Designing a minibinder for a bacterial pyrophosphokinase

The site posed a problem of mixed chemistry: nonpolar side chains lay among glutamates and arginines, so a binder had to cover greasy surface while accommodating charges of both signs. The target was bacterial 2-amino-4-hydroxy-6-hydroxymethyldihydropteridine pyrophosphokinase. All structures and binding outcomes here came from computation, not experiment.

Target sequence: MPLALIGLGSNFGQRYELLCGVVTALQREAVELIACSRVYETQPWEAPDSVPSYLNAVVLVQTELSAEQLWAFCMELEVRFGRQRGVGARLIRSIDMDLLLYEQVILRTEYLCLPHPLMHRRRFVLVPAVEIAGDYRHPLLKRTLRQLLAECPDPGWVRPYGRLFPEESACRSQSGS

Starting 78-residue minibinder: MKKRKSLREFSLEELIQERIEELGGRFNKLIEEYKELYDKIGGEEALRKILKKIKSEEEKKEFRKFGFLYLMYKEEEQ

The predicted pose of the binder on its target:
């Protein structure tokens, strides 16, 4: 069964609970969860001081779905978990999912690129990705993810937040406050 | 309650509509232009032309998602 690496992010609402919920919903007969990274708090991009930072994680899954089918499933989950009561704002995302790698597939279309074209330049992707798949080889750059993290020029901070899902229930809705 | 396991809870048409609403009214003209170009010059070239009119990388990312779902919808329609 093909392996795939999926990036997860949330910077609005109940961020931690949304990440856990999406990972739970991702686990269907056609998609099996192989590994989850820790959750990391990461630098918000061009945000006012009051905007929450991102929570990011990466998951490794095994699936019979094609890359395109898996990508469409991720987009369905973004809709399901991004639809919050009372939210009418455009481009405000509760959850963001990215297909980072699918086996050693190289795909370059205007719609979907594999490997994800920016993953090697983003610490918020590479830090969690290396935790669970550091030896995974990037098929274009011919580097392991661990090597890519060591070479990553991104200055953004990334710091541990907690563990995904339920054994880390200490991250109950309050997130330390 | 027994429930058939289905990968897709929304039809592609429903997902497309949700994505259009998320993009918001500022993109309505670009969406219509993309659909028209899609039929004339194909999805790849149509999307490329529309993305050049978008400056924000974040907005391009969201438009690509819509474009991908639209491609899948058009392929199912045939």

Trial 1, Leu7→Gln/Glu9→Pro/Met72→Phe, appeared severely detrimental to predicted binding. In the binder's opening loop, Leu7 had made no steady contact, while Glu9 had formed salt bridges with target Arg28 and Arg80 and a backbone hydrogen bond to target Glu76. Met72, in helix 4, had rested against target Ala72. Proline lacks both a charge and a backbone NH, a plausible cost, but the variant could not be placed reliably and the changes were not separated. The starting sequence remained the working design.

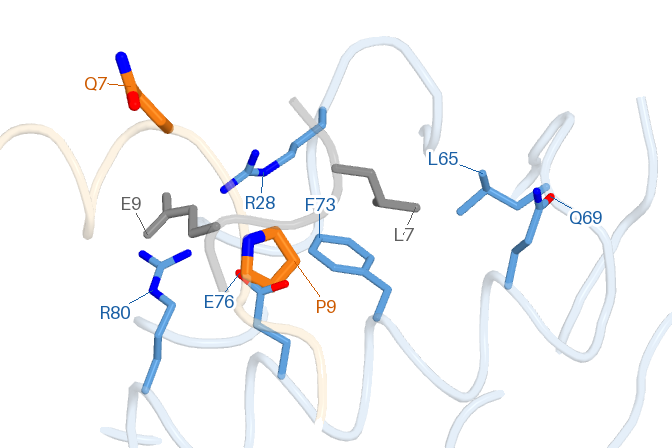
Leu7→Gln and Glu9→Pro near target Arg28, Glu76 and Arg80, with old side chains gray, new ones orange and target residues blue. These views use one predicted model apiece and draw its polar contacts as dashes; the text counts only contacts that most of the models share.

In trial 2, the Gly43→Ala/Arg64→Leu mutant honestly looked like a long step backward in the predictions. Gly43, in helix 3, had hydrogen-bonded through its backbone to target Tyr111, and Arg64, in helix 4, to the backbone of target Glu110. Leucine's side chain cannot donate that bond, and alanine may have crowded its surroundings, though no dependable structure emerged to check either idea.

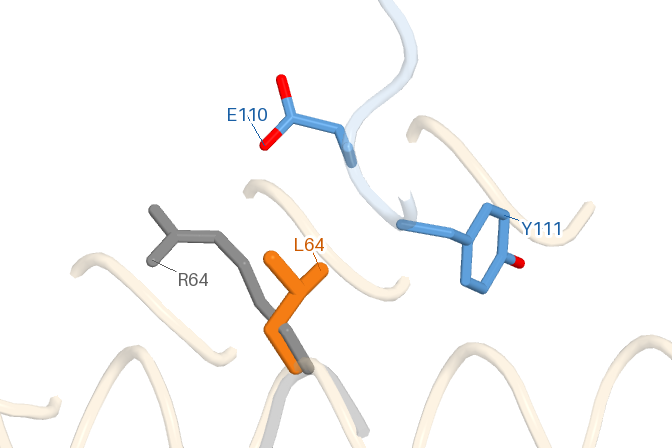
Arg64→Leu beside target Glu110 and Tyr111.

In trial 3, the Glu22→Arg variant's affinity was estimated to be higher than that of the working design. The helix 1 glutamate had only grazed target Val79 and Leu91, whereas arginine hydrogen-bonded to the backbone of target Glu78. Its longer reach and ability to donate hydrogen bonds probably helped. The change was kept.

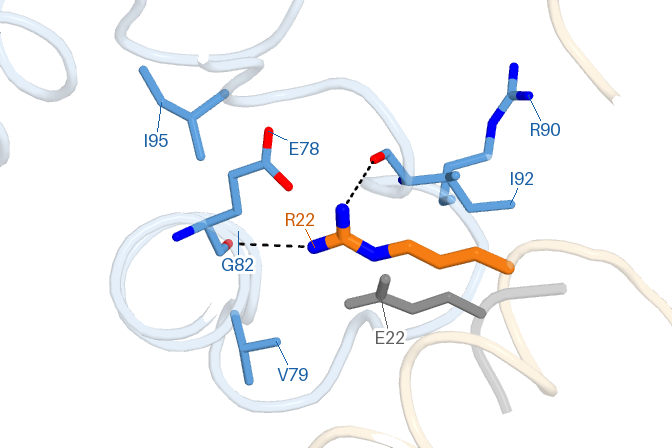
Glu22→Arg near target Glu78, Val79 and Gly82.

Trial 4, Phe68→Gly/Leu71→Val, appeared beneficial to modelled binding. In helix 4, Phe68 had lain against target Glu68, Trp71, Ala72, Met75 and Tyr111; glycine merely brushed Trp71 and Tyr111. Valine preserved leucine's contact with target Tyr111, although binder Tyr34, Gly43 and Leu47 lost theirs. Meanwhile binder Leu69 and Met72 gained packing against target Trp71, and Met72 also reached target Glu68. Removing bulk may have let the helix settle differently, but neither change could be credited alone. Both were carried forward.

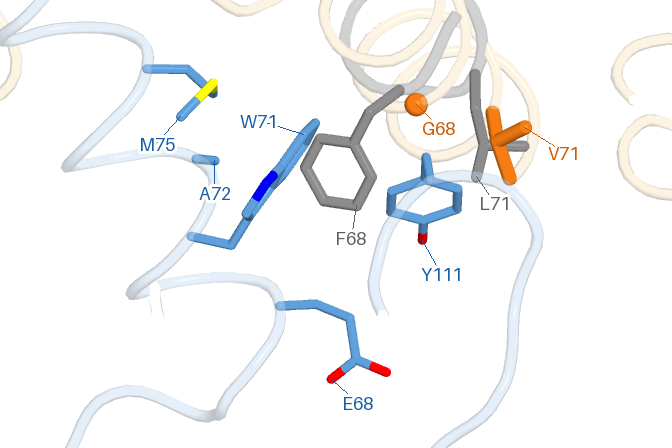
Phe68→Gly/Leu71→Val opposite target Trp71, Met75 and Tyr111.

In trial 5, the Glu62→Asp mutant looked like a wash for computed binding. Glu62, in helix 4, had begun with a salt bridge to target Arg93 but by now had no steady partner. The shorter aspartate found none either and was not adopted.

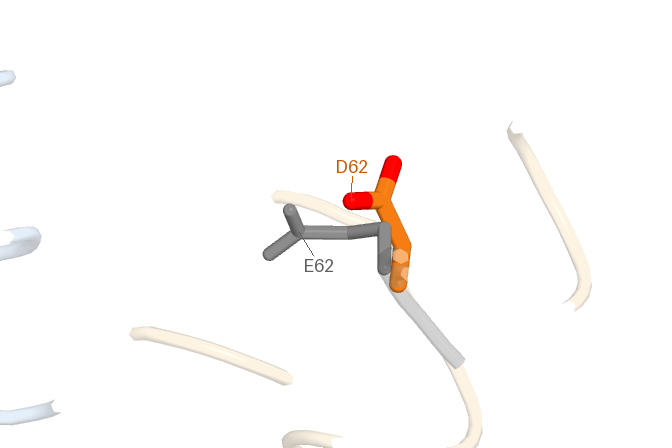
Glu62→Asp, with no target residue near enough to draw.

In trial 6, the Arg22→Tyr variant's affinity was estimated to be close to the working design's. Arg22 now only skimmed target Glu78, Val79 and Arg93. Tyrosine packed against target Ile92 and Arg93, but binder Arg19 also came near Arg93, so repulsion may have offset the added packing. Arginine stayed.

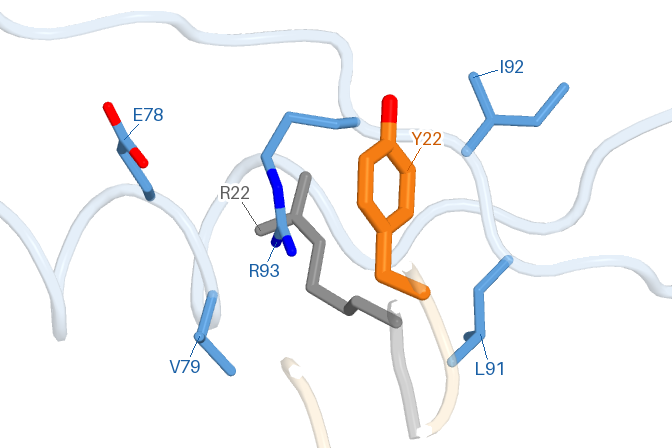
Arg22→Tyr near target Glu78, Ile92 and Arg93.

Trial 7, Arg64→Lys, appeared highly detrimental to predicted binding. Arginine had hydrogen-bonded to the backbone of target Glu110 and leaned on target Tyr111; with lysine, the binder's position was uncertain. Because the charge was preserved, the result suggested a need for arginine's flat, hydrogen-bonding guanidinium group.

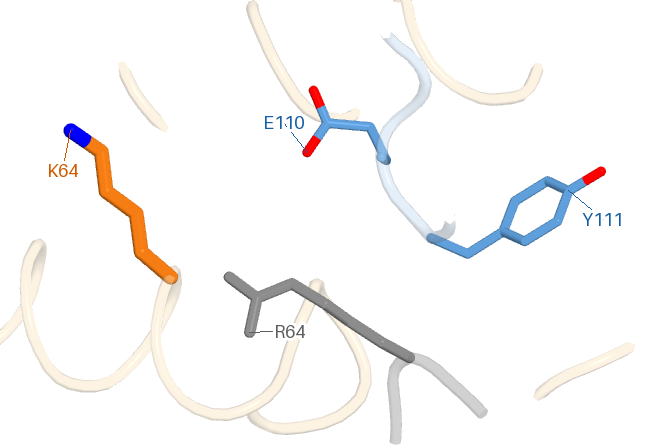
Arg64→Lys beside target Glu110 and Tyr111.

In trial 8, the Arg8→Gly/Gly25→Pro mutant looked like a major setback as modelled. Loop residue Arg8 had rested on target Glu76, while Gly25, in helix 2, had no lasting contact. No trustworthy complex resulted. Glycine might have loosened the loop, or proline might have strained the binder's backbone.

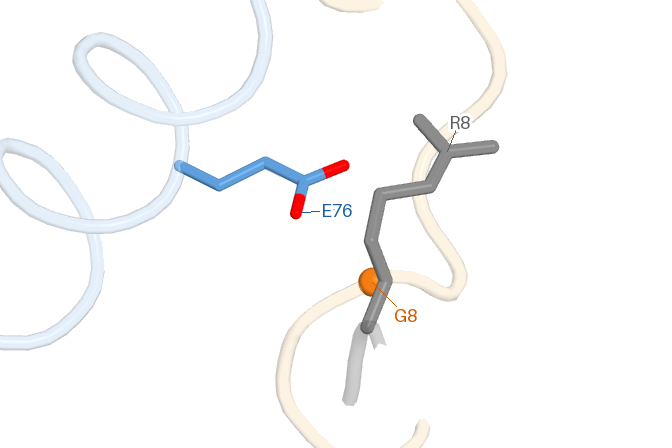
Arg8→Gly next to target Glu76.

In trial 9, the Ser6→Pro/Arg19→His/Leu47→Ala variant's affinity was estimated to exceed the working design's. Loop position 6 stayed peripheral, grazing target Arg28 instead of Glu29. In helix 1, His19 gave up arginine's salt bridge to target Glu78, kept the hydrogen bond to the backbone of target Met75, and added packing against Met75 and Val79. In helix 3, Ala47 touched target Tyr111 as well as leucine's partner, Glu110. Binder Tyr34 re-engaged target Tyr111, and binder Phe10 gained a backbone hydrogen bond to target Glu76. Smaller side chains may have allowed a closer fit, though individual contributions were unresolved. All three changes entered the working design.

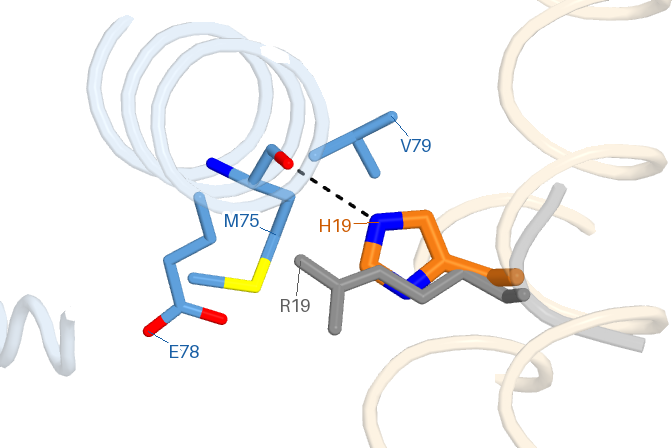
Arg19→His near target Met75, Glu78 and Val79.

Trial 10, Arg4→Tyr, appeared strongly detrimental to computed binding. Neither side chain held steady contact with the target from this loop position, yet binder Arg8 and Phe10 lost interactions with target Glu76, and binder Arg48 stopped packing against target Glu110. Local contacts did not explain these distant losses.

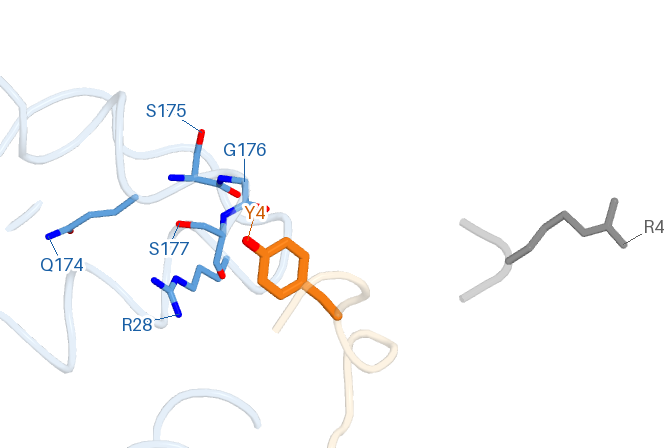
Arg4→Tyr with target Arg28 and Gln174 through Ser177.

In trial 11, the Phe10→Tyr/Arg22→Leu mutant honestly looked like a big step backward in predicted binding. In the loop, tyrosine retained packing against target Glu76 but lost the backbone hydrogen bond and the contact with target Val79. Arg22 had by then formed a salt bridge with target Glu78 and lain against Arg93; leucine met target Arg83 instead. The binder shifted, and its His19 lost its hydrogen bond. Either the added hydroxyl or the missing charge could have been responsible.

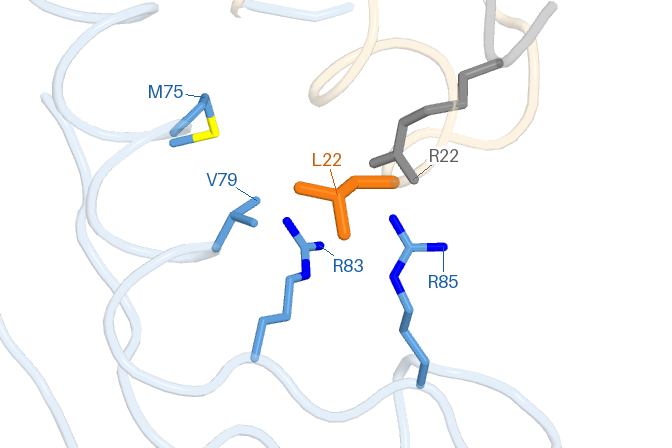
Arg22→Leu near target Met75, Val79 and Arg83.

In trial 12, the Arg22→Tyr/Glu62→Asp/Gly67→Ala variant's affinity was estimated to be lower than the working design's. Tyr22 contacted target Ile92 and Arg93 but forfeited the salt bridge to Glu78. Glu62 had come to pack against target Leu91 and Arg93 and pair with the latter's charge; aspartate kept only the salt bridge. In helix 4, Ala67 lost glycine's faint contact with target Tyr111, from which binder Tyr34 and Gly43 also disengaged. The first two changes had been neutral singly, but their surroundings had since altered, so alanine was not necessarily the cause.

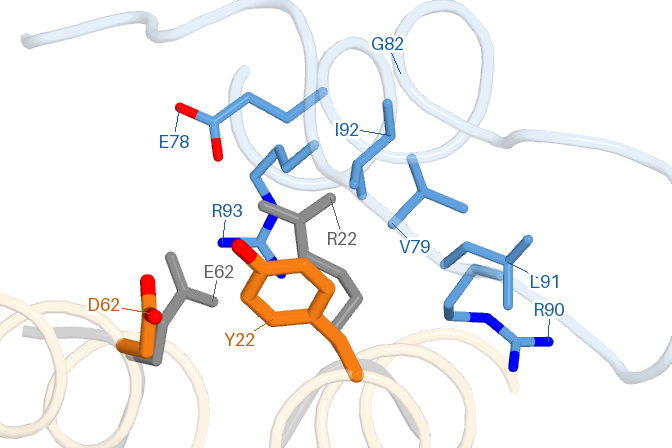
Arg22→Tyr and Glu62→Asp near target Glu78, Leu91, Ile92 and Arg93.

Trial 13, Leu7→Gln/Gly25→Pro/Lys40→Glu, appeared very damaging to modelled binding. Leu7 now nestled against target Arg28, Leu65 and Phe73, and glutamine held none of these contacts. Positions 25 and 40, in helix 2, had little or no target contact before or after. Binder Pro6 reached target Leu65, but binder Arg8 lost its packing against target Glu76, and binder His19 lost its hydrogen bond. Reduced nonpolar burial was one likely cost, with strain from Pro25 also possible.

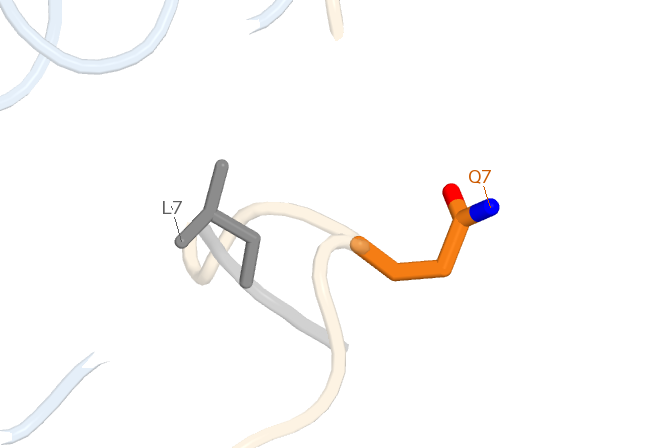
Leu7→Gln, with no target residue within drawing range.

In trial 14, the Lys3→Tyr/Arg48→Asn/Glu58→Arg mutant looked like a steep decline in the predictions. Loop residue Lys3 had no regular partner, but Arg48 in helix 3 had formed a salt bridge with target Glu110, and Glu58 in helix 4 with target Arg93. Removing one charge and reversing the other plausibly disrupted both pairs, although the variant's placement was too uncertain to tell.

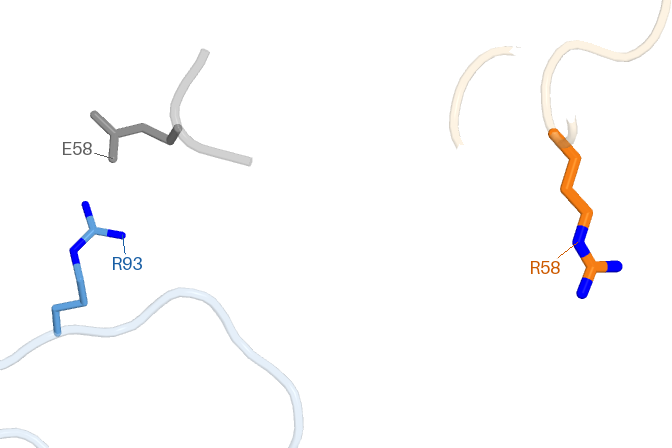
Glu58→Arg beside target Arg93.

In trial 15, the Leu7→Gln variant's affinity was estimated to be far below the working design's. Leucine had covered target Arg28, Leu65 and Phe73, and glutamine yielded no reliable bound arrangement. This change was enough alone, probably because a polar amide suited that largely nonpolar patch poorly. It may account for trial 13, but said less about trial 1, when Leu7 had not yet engaged the target.

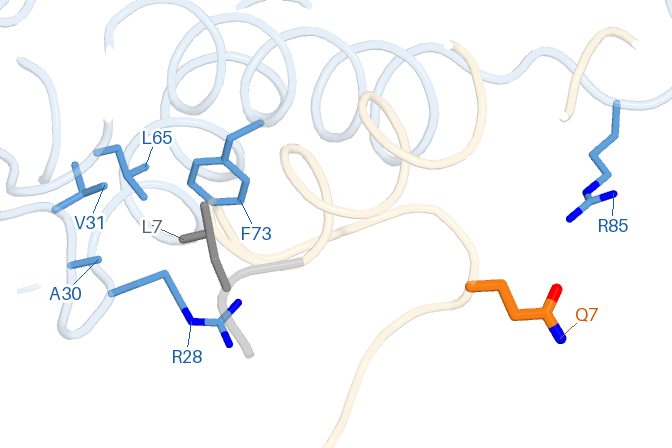
Leu7→Gln near target Arg28, Leu65 and Phe73.

The best design overall came from trial 9 and carried Ser6→Pro/Arg19→His/Glu22→Arg/Leu47→Ala/Phe68→Gly/Leu71→Val. It was predicted to bind far better than the start, with a confidently modelled interface.

Final sequence: MKKRKPLREFSLEELIQEHIERLGGRFNKLIEEYKELYDKIGGEEAARKILKKIKSEEEKKEFRKFGGLYVMYKEEEQ

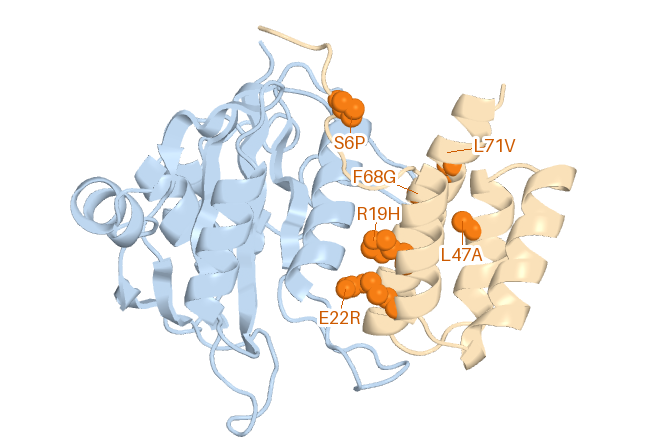
The final complex, with the target pale blue, the binder pale orange and side chains that differ from the start as orange spheres.

The predictions favored nonpolar cover along the target's helix and its neighboring loops: binder Leu7 against target Leu65 and Phe73, Phe10 against Val79, and Leu69 and Met72 against Trp71 and Ala72. More compact side chains at binder positions 68 and 71, and at 19 and 47, were favored within their combinations, with His19 supplying both packing and a hydrogen bond. Around this core, the preferred model paired binder Arg22 and Lys65 with target Glu78, Glu9 with Arg80, Arg48 with Glu110, and Glu58 and Glu62 with Arg93. Binder Tyr34, Gly43 and Arg64 hydrogen-bonded to the target's Glu110–Tyr111 loop.

The clearest predicted liabilities were polar glutamine at binder position 7, lysine at 64 and, for unexplained reasons, tyrosine at 4. Proline at 9 or 25 and charge reversal at 58 fared badly only alongside other changes, so the case for avoiding them was less certain.